# An antibody against the charged helices of KIF21A

The site on human kinesin-like protein KIF21A posed a problem of mixed chemistry. Its helices presented a run of arginines and lysines, several glutamates and asparagines, and a few hydrophobic side chains. An antibody Fv had to complement all of these at once, on a surface where water competes for every polar group.

Target sequence: GSMTISNMEADMNRLLKQREELTKRREKLSKRREKIVKENGEGDKNVANINEEMESLTANIDYINDSISDCQANIMQMEEAK

Starting Fv: VH: QVQLQQSDAELVKPGASVKISCKASGYSFKFYDIHWVKQKPEQGLEWIGYIYPDDGSTKYNEKFKGKATLTADKSSSTAYMQLNSLTSEDSAVYFCKMEDIHYWGQGTTLTVSS VL: DIVMTQSQKFMSTSLGNRVSVTCKASQNVLRLLAWFQQKPGQSPKTLIYSASRRHSGVPDRFTGSGSGTDFTLTINNVQSEDLAEYFCQQYVSPPYTFGGGTKLEIK

Predicted starting complex, target first:
Amino acid sequence: GSMTISNMEADMNRLLKQREELTKRREKLSKRREKIVKENGEGDKNVANINEEMESLTANIDYINDSISDCQANIMQMEEAK
Amino acid sequence: QVQLQQSDAELVKPGASVKISCKASGYSFKFYDIHWVKQKPEQGLEWIGYIYPDDGSTKYNEKFKGKATLTADKSSSTAYMQLNSLTSEDSAVYFCKMEDIHYWGQGTTLTVSS
Amino acid sequence: DIVMTQSQKFMSTSLGNRVSVTCKASQNVLRLLAWFQQKPGQSPKTLIYSASRRHSGVPDRFTGSGSGTDFTLTINNVQSEDLAEYFCQQYVSPPYTFGGGTKLEIK
């Protein structure tokens, strides 16, 4: 019922907040990477470490997007069943 | 080789302050967050906070605001954690670590004893 | 604060066996979970990050799985050097909290 839909909406809002936080964290890393490349060049081992961390954040953001899509689909299904 | 070398063990009295150092080598010090973690034998691990040495920005676990102060000296590639108003609850091993998940210092044992 | 629970404080096994260490989060931590190994008298060593990615130099007999709230570190073909305590940590939101630890003994 409405309580179940309300719970899914709360979960979706939490996921949106997490996505915003991870996106900001990834942006911070991108700017850090720019500074390192400018000072030390593309071959710096620190650049490889940052790229790996950004890949991890990207994978988690993709997971959040899939979770949001699942929540939206479930909410639509519940509303159609009424 | 990445190395985080921490300062020696400290034995101090209640009410004092202590400053623990963490010297980094093998990396471009200013571009990586340095995290600090507290470990008590029976109580596990607690995240204290981090500092980004490039601009000195910090983030703290609310539990440690007022207790811990994080600083960094880019010229010496050294991060510092100052602990104030020490009590027996502050007796622990303290670690610095590079980034969220990659490299740890050897630890600094702090004993607060009357 | 997100509470990380490792329900088994102690585990005992024999060489060559498979063991699984579990970690449960009080809130969804996505895949932003790390596993650490700490041998007696030593600092922690990172084993797994992003729930399932092995850190450099970690043997492939260590695997991580799970997402969301339920996570598992699996040690296949347990070796004598695996005598250690194992901790999980979430890093989705500050404070970045740790599990209480699981001590692995090898008989």

All structures and changes in binding described here came from computation, not experiment. Numbering is sequential along each chain. Antibody residues are labelled heavy or light, and unlabelled residues belong to the target.

In the starting model, heavy F31 lay against R32 and K35, and heavy D33 formed a salt bridge with K28. Light L30 covered Y63 and I64, light L32 touched L22 and N60, and light R53 paired with E52. Each mutant was built on, and compared with, the best design so far, the incumbent.

## 1. CDR-H1 and CDR-L1

The heavy D33→Q / light L32→N mutant looked like a large step backward in predicted binding. It yielded no reliable complex. Glutamine removed the charge that had paired with K28, and asparagine put a polar amide where leucine had met L22, so either could have been responsible.

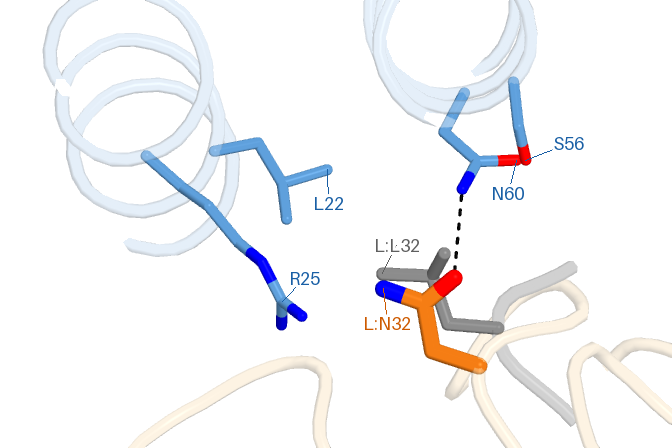
Light L32→N near target L22, R25 and N60, with the old side chain gray, the new one orange and target residues blue. Dashes in these pictures mark polar contacts in a single prediction; the text follows the consensus of the predictions, so the two can differ.

## 2. CDR-H1, CDR-H3 and CDR-L1

Binding-wise, heavy F31→Y / heavy H102→Y / light L30→F was predicted to be improved, and it became the incumbent. Light F30 kept Y63 and I64 and added N60, plausibly because a ring covers more of that patch. Heavy Y31 retained the backbone hydrogen bond to R32, while heavy position 102 still made no stable contact. The pose shifted, bringing light Q27 to R14 and light P94 to E21 but breaking light-chain hydrogen bonds to S56 and N60, so no single substitution could take the credit.

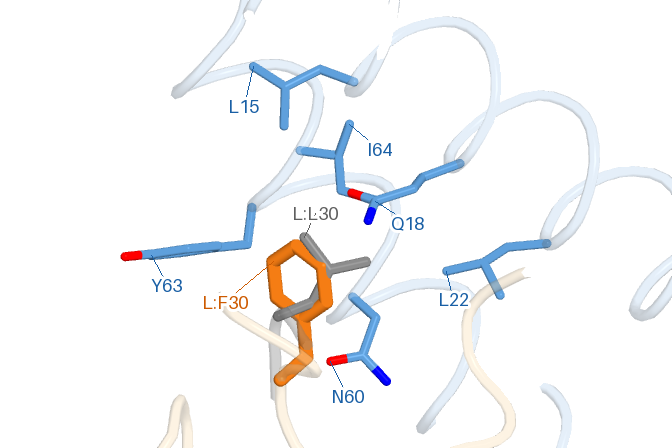
Light L30→F beside target N60, Y63 and I64.

## 3. CDR-H1, CDR-L1 and CDR-L2

The Fv with heavy Y31→R / light F30→I / light S50→N was expected to bind less avidly than the incumbent. Light I30 kept the ring's partners, and light N50 gained hydrogen bonds to S56 and N60, although light Y96 lost its bond to E21. Heavy R31 lay against R32 and K35, where repulsion among positive charges may have outweighed the gains.

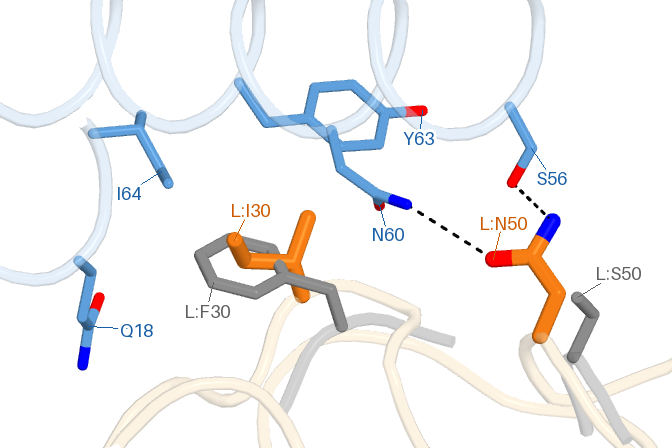
Light F30→I / light S50→N with target S56, N60, Y63 and I64.

## 4. CDR-H1, CDR-H3 and CDR-L2

After heavy Y32→K / heavy D100→N / light R53→Y, the model showed a loss in affinity. Heavy Y32 had rested against R32, whereas the lysine only grazed N46 and N49. Light Y53 gave up the E52 salt bridge, and heavy position 100 had no steady partner before or after. The pose moved, and heavy D33 lost K28.

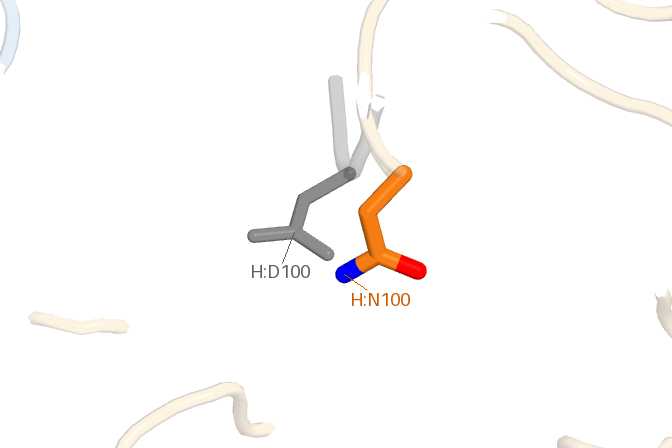
Heavy D100→N, with the old binder superposed on the new pose and no target residue near enough to draw.

## 5. CDR-H3 and CDR-L2

Heavy E99→G / heavy D100→L / light R53→T looked like a major setback in the prediction. No trustworthy pose emerged. The substitutions removed two salt bridges, heavy E99 to R32 and light R53 to E52, and stripped two carboxylates from CDR-H3, perhaps too much to lose together.

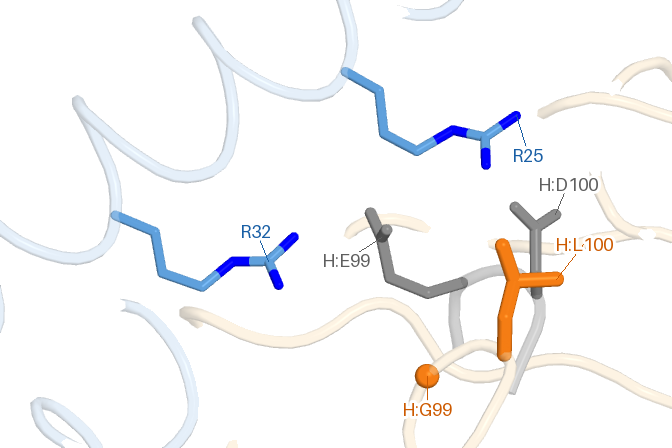
Heavy E99→G / heavy D100→L near target R25 and R32.

## 6. CDR-H1 and CDR-L3

In computed binding, heavy D33→I / light V92→K / light P94→R was severely impaired. Again the complex could not be placed with confidence. Isoleucine could not replace the salt bridge to K28, and the small nonpolar light residues that had met Q18 and E21 became long cations, probably unwelcome near R25.

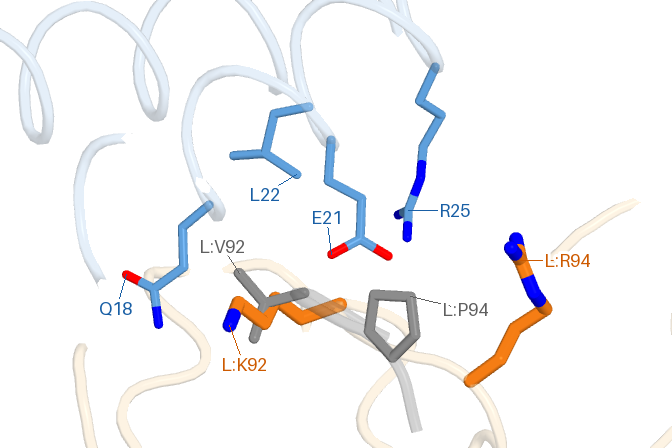
Light V92→K / light P94→R near target Q18, E21, L22 and R25.

## 7. CDR-H3 and CDR-L3

With heavy E99→Y / light Y96→D, the antibody was predicted to hold the target less tightly. In a shifted pose, heavy position 99 traded its R32 salt bridge for a hydrogen bond to R25. Light Y96 had hydrogen-bonded to both E21 and R25; the aspartate, shorter and like-charged with E21, held neither.

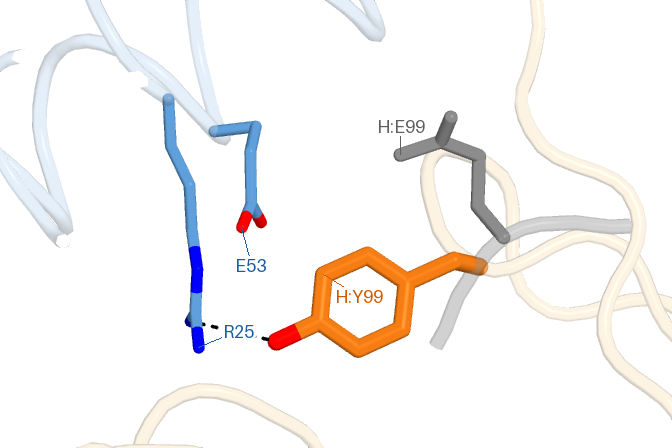
Heavy E99→Y near target R25 and E53, with the old binder superposed on the new pose.

## 8. CDR-H1

Heavy Y31→D / heavy D33→K brought a steep fall in predicted affinity. There was no dependable pose to inspect. The ring that had lain against K35 was gone, and the partner of K28 had become another lysine. An acid two positions away evidently did not compensate.

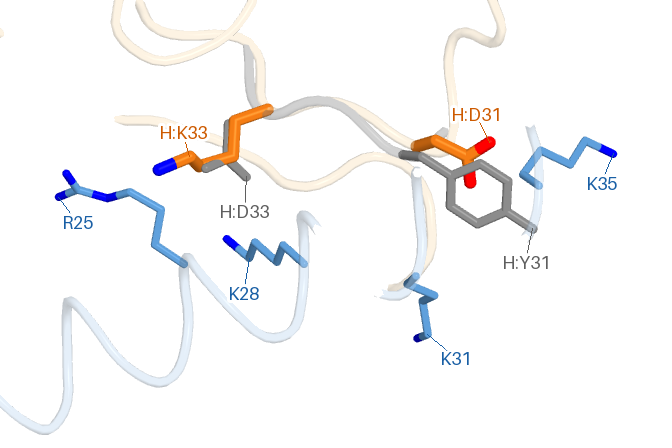
Heavy Y31→D / heavy D33→K superposed on the earlier design's pose, near target K28, K31 and K35.

## 9. CDR-H3, CDR-L1 and CDR-L2

The heavy E99→Y / light F30→N / light R53→N mutant looked like a step backward in the model. Heavy Y99 again swapped R32 for R25, and light N53 let go of E52, so two salt bridges disappeared as the pose shifted. Light N30 hydrogen-bonded to Q18 and still touched Y63 and I64, though an amide is presumably poorer cover for them than a ring.

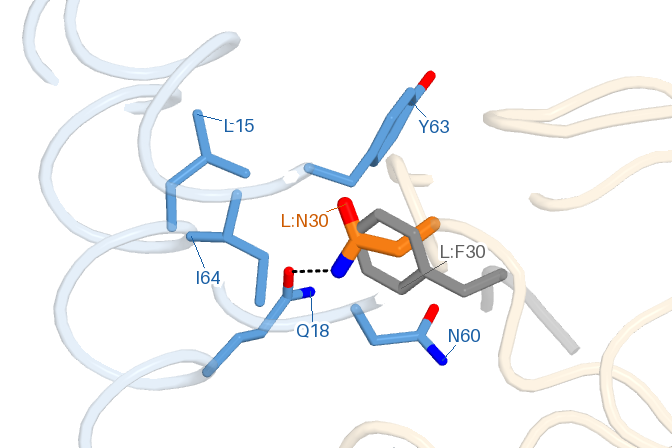
Light F30→N with target Q18, Y63 and I64.

## 10. CDR-H1, CDR-H2 and CDR-L1

Predicted binding was impaired for heavy D33→R / heavy Y52→F / light L32→P. The Fv adopted a different pose altogether. Both heavy positions left K28 for R14, with heavy R33 also pairing with D11, and light P32 abandoned L22 and only brushed N74. The move suggested that the original site tolerated a cation at heavy 33 poorly.

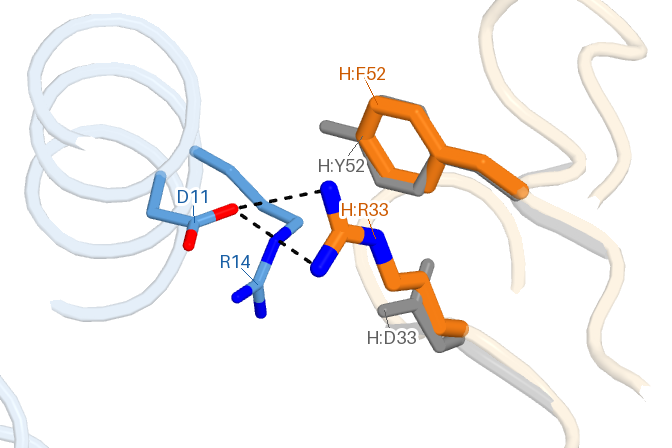
Heavy D33→R / heavy Y52→F near target D11 and R14, with the old binder superposed on the new pose.

## 11. CDR-H3 and CDR-L1

The Fv carrying heavy E99→P / light R31→N / light L32→V was expected to bind more weakly than the incumbent. Light N31 made hydrogen bonds to S56 and N60, where arginine had only skimmed N60. Against that, proline forfeited the R32 salt bridge, and the shorter valine scarcely reached L22.

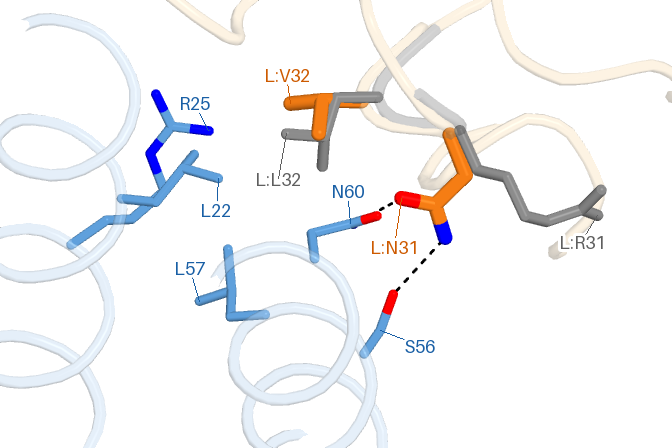
Light R31→N / light L32→V with target L22, S56 and N60.

## 12. CDR-H2 and CDR-H3

After heavy Y52→D / heavy I101→R, the model showed a large gain in affinity, and this mutant became the incumbent. Tyrosine had simply leaned on K28; aspartate kept that contact and formed salt bridges with both K28 and R32. Isoleucine had lacked a steady partner, whereas arginine paired with E53. Each new charge thus met its opposite, the likely source of the gain, although neither was tested alone. Heavy Y31 also moved from K35 to I36 and E39, and heavy K30 paired with E39.

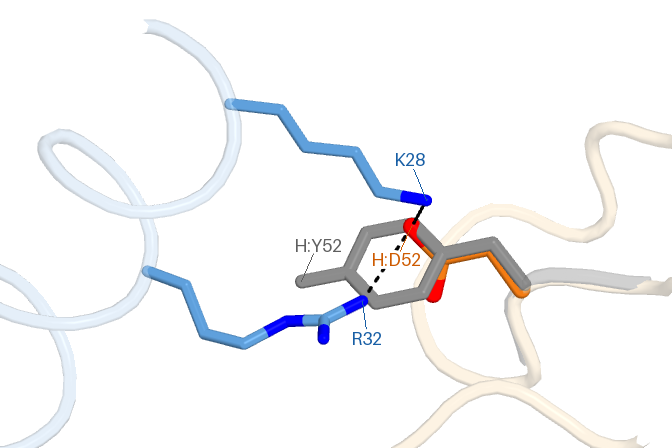
Heavy Y52→D with target K28 and R32, the old binder superposed on the new pose.

## 13. CDR-H3, CDR-L2 and CDR-L3

Heavy E99→G / light R53→T / light P94→S looked like an improvement in predicted binding and took over as incumbent. Heavy E99 had paired with R32 but also sat close to E53, and glycine removed both interactions. Light T53 lost the E52 salt bridge, and light S94, like the proline, hardly touched E21. Heavy R101 lost its salt bridge too, but heavy Y32 and heavy Y102 settled against N49, the latter also hydrogen-bonding to E53.

Two of these substitutions had fared badly in mutant 5. Here heavy D100 was retained and heavy D52 already engaged R32, which may have made the glutamate dispensable.

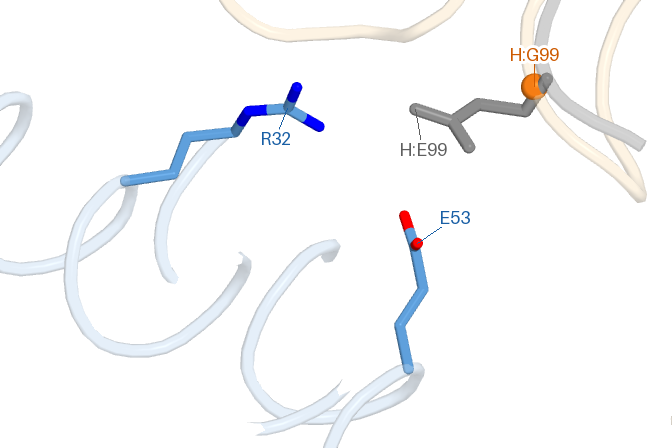
Heavy E99→G near target R32 and E53.

## 14. CDR-H1, CDR-L1 and CDR-L3

Binding-wise, heavy Y32→S / light L32→V / light Y96→K was computed to be badly impaired. Light V32 kept L22 and N60, and light K96 gained a salt bridge to E21. The likelier culprit was the serine: heavy Y32 had both lain against and hydrogen-bonded to N46 and N49, and serine reached neither. Heavy Y102 lost N49 as well.

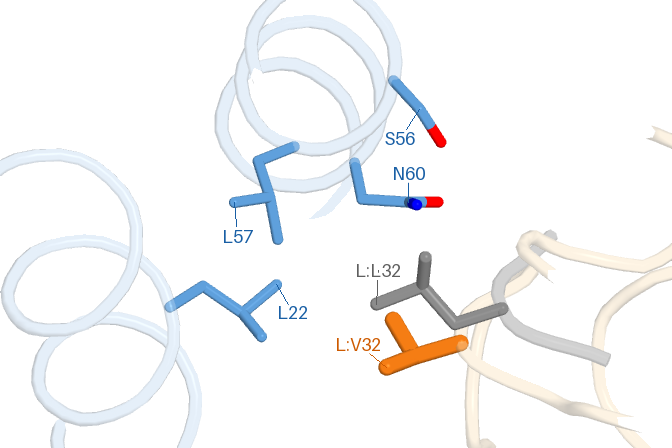
Light L32→V with target L22, L57 and N60.

## 15. CDR-H1, CDR-L1 and CDR-L3

The Fv with heavy Y32→A / light L32→F / light V92→L was predicted to bind far less avidly. The larger light-chain residues kept their contacts and added L57 and Q18, respectively. Alanine, however, vacated N46 and N49, and heavy Y102 came away from N49 and E53, hinting that the two tyrosines worked together.

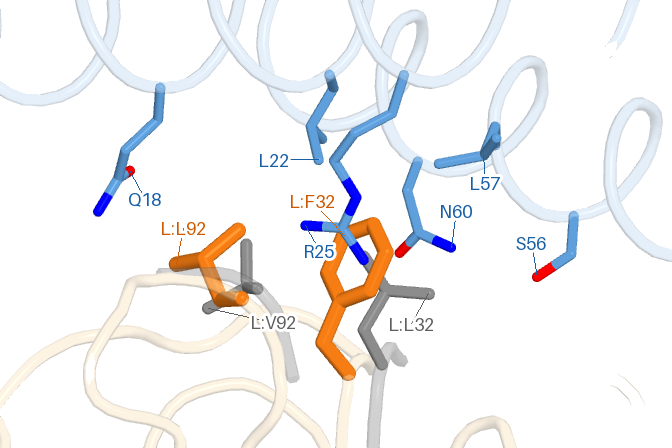
Light L32→F / light V92→L with target Q18, L22, L57 and N60.

## 16. CDR-H1 and CDR-H3

Heavy Y32→W / heavy D100→E produced a large loss in modelled affinity. Tryptophan kept a hydrogen bond to N46 and touched N49 and I50, but lost the bond to N49, and heavy Y102 again disengaged. Heavy E100 gained a salt bridge to R25 while remaining near the like-charged E53, and heavy R101 regained its bridge to E53. Aromatic bulk and extra ion pairs apparently could not replace the tyrosines' fit.

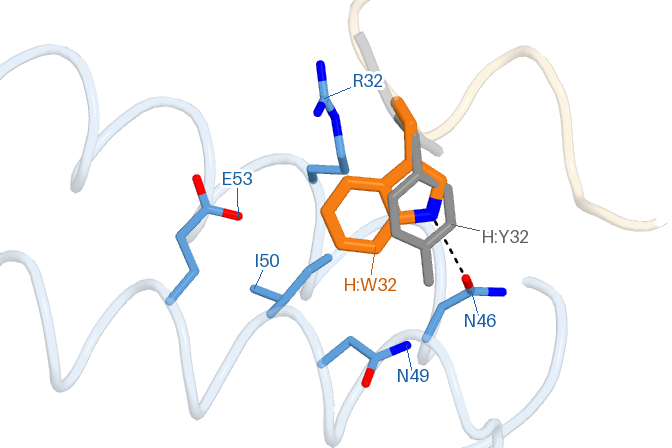
Heavy Y32→W with target N46, N49 and I50.

## 17. CDR-H1, CDR-H2 and CDR-L1

The heavy Y31→V / heavy D52→S / light F30→L mutant looked like a long step backward in predicted binding. Valine kept I36 and N46 but could not make tyrosine's hydrogen bonds to E39 and N40. Serine reduced two salt bridges to a hydrogen bond with K28, and heavy D33 lost K28 too. Light L30 still covered Y63 and I64, so the heavy-chain changes seemed the more probable cause.

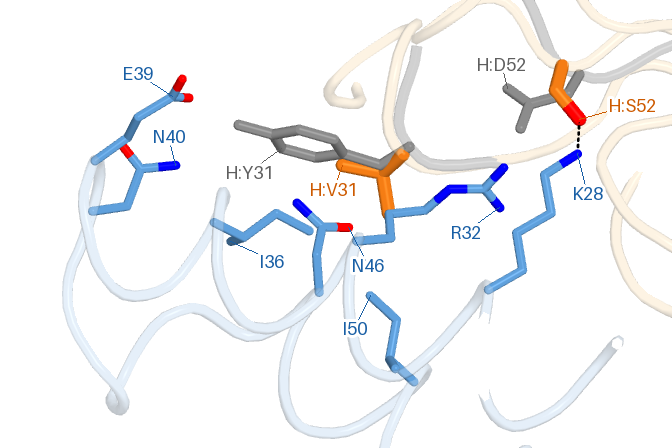
Heavy Y31→V / heavy D52→S with target K28, R32, I36, E39 and N40.

## What the target wanted

Mutant 13 was the best design overall, with a confidently modelled interface and far better predicted binding than the start. It carried heavy F31→Y / Y52→D / E99→G / I101→R / H102→Y and light L30→F / R53→T / P94→S.

Final Fv: VH: QVQLQQSDAELVKPGASVKISCKASGYSFKYYDIHWVKQKPEQGLEWIGYIDPDDGSTKYNEKFKGKATLTADKSSSTAYMQLNSLTSEDSAVYFCKMGDRYYWGQGTTLTVSS VL: DIVMTQSQKFMSTSLGNRVSVTCKASQNVFRLLAWFQQKPGQSPKTLIYSASTRHSGVPDRFTGSGSGTDFTLTINNVQSEDLAEYFCQQYVSSPYTFGGGTKLEIK

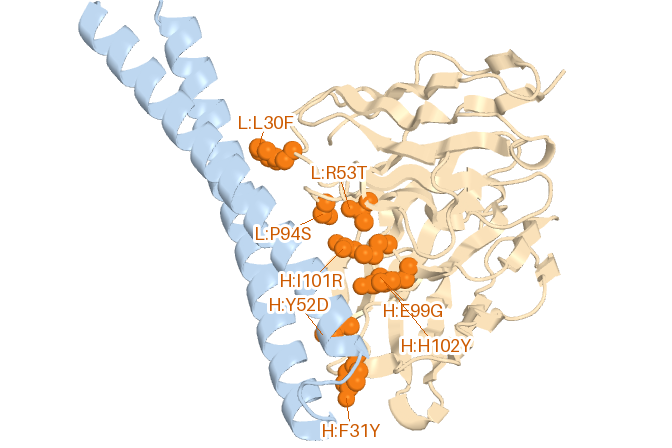
The final complex, with the target pale blue, the binder pale orange and side chains that differ from the start as orange spheres.

Substitutions always came in groups, so preferences at individual positions remain inferences. The predictions favored acids facing the basic stretch: heavy D33 and D52 against K28 and R32, and heavy D54 against K35. They favored tyrosines, which offer both a ring and a hydroxyl, at heavy 31 for I36, E39 and N40, at heavy 32 for N46 and N49, and at heavy 102 for N49 and E53. Heavy R101 lay against E53, with room-saving glycine at heavy 99.

On the light chain, they favored hydrophobic cover, with light F30 over Y63 and I64 and light L32 and V92 against L22. Hydrogen bonds ran along the edges, including light Y49 to E52, light S50 to S56 and light S93 to Q18.

The predictions argued against positive charge facing the basic stretch, and against replacing heavy D33, heavy Y32 or light L32, since every mutant that did so lost ground. Extra salt bridges were no guarantee of a gain, particularly when they came at the expense of the heavy-chain tyrosine contacts.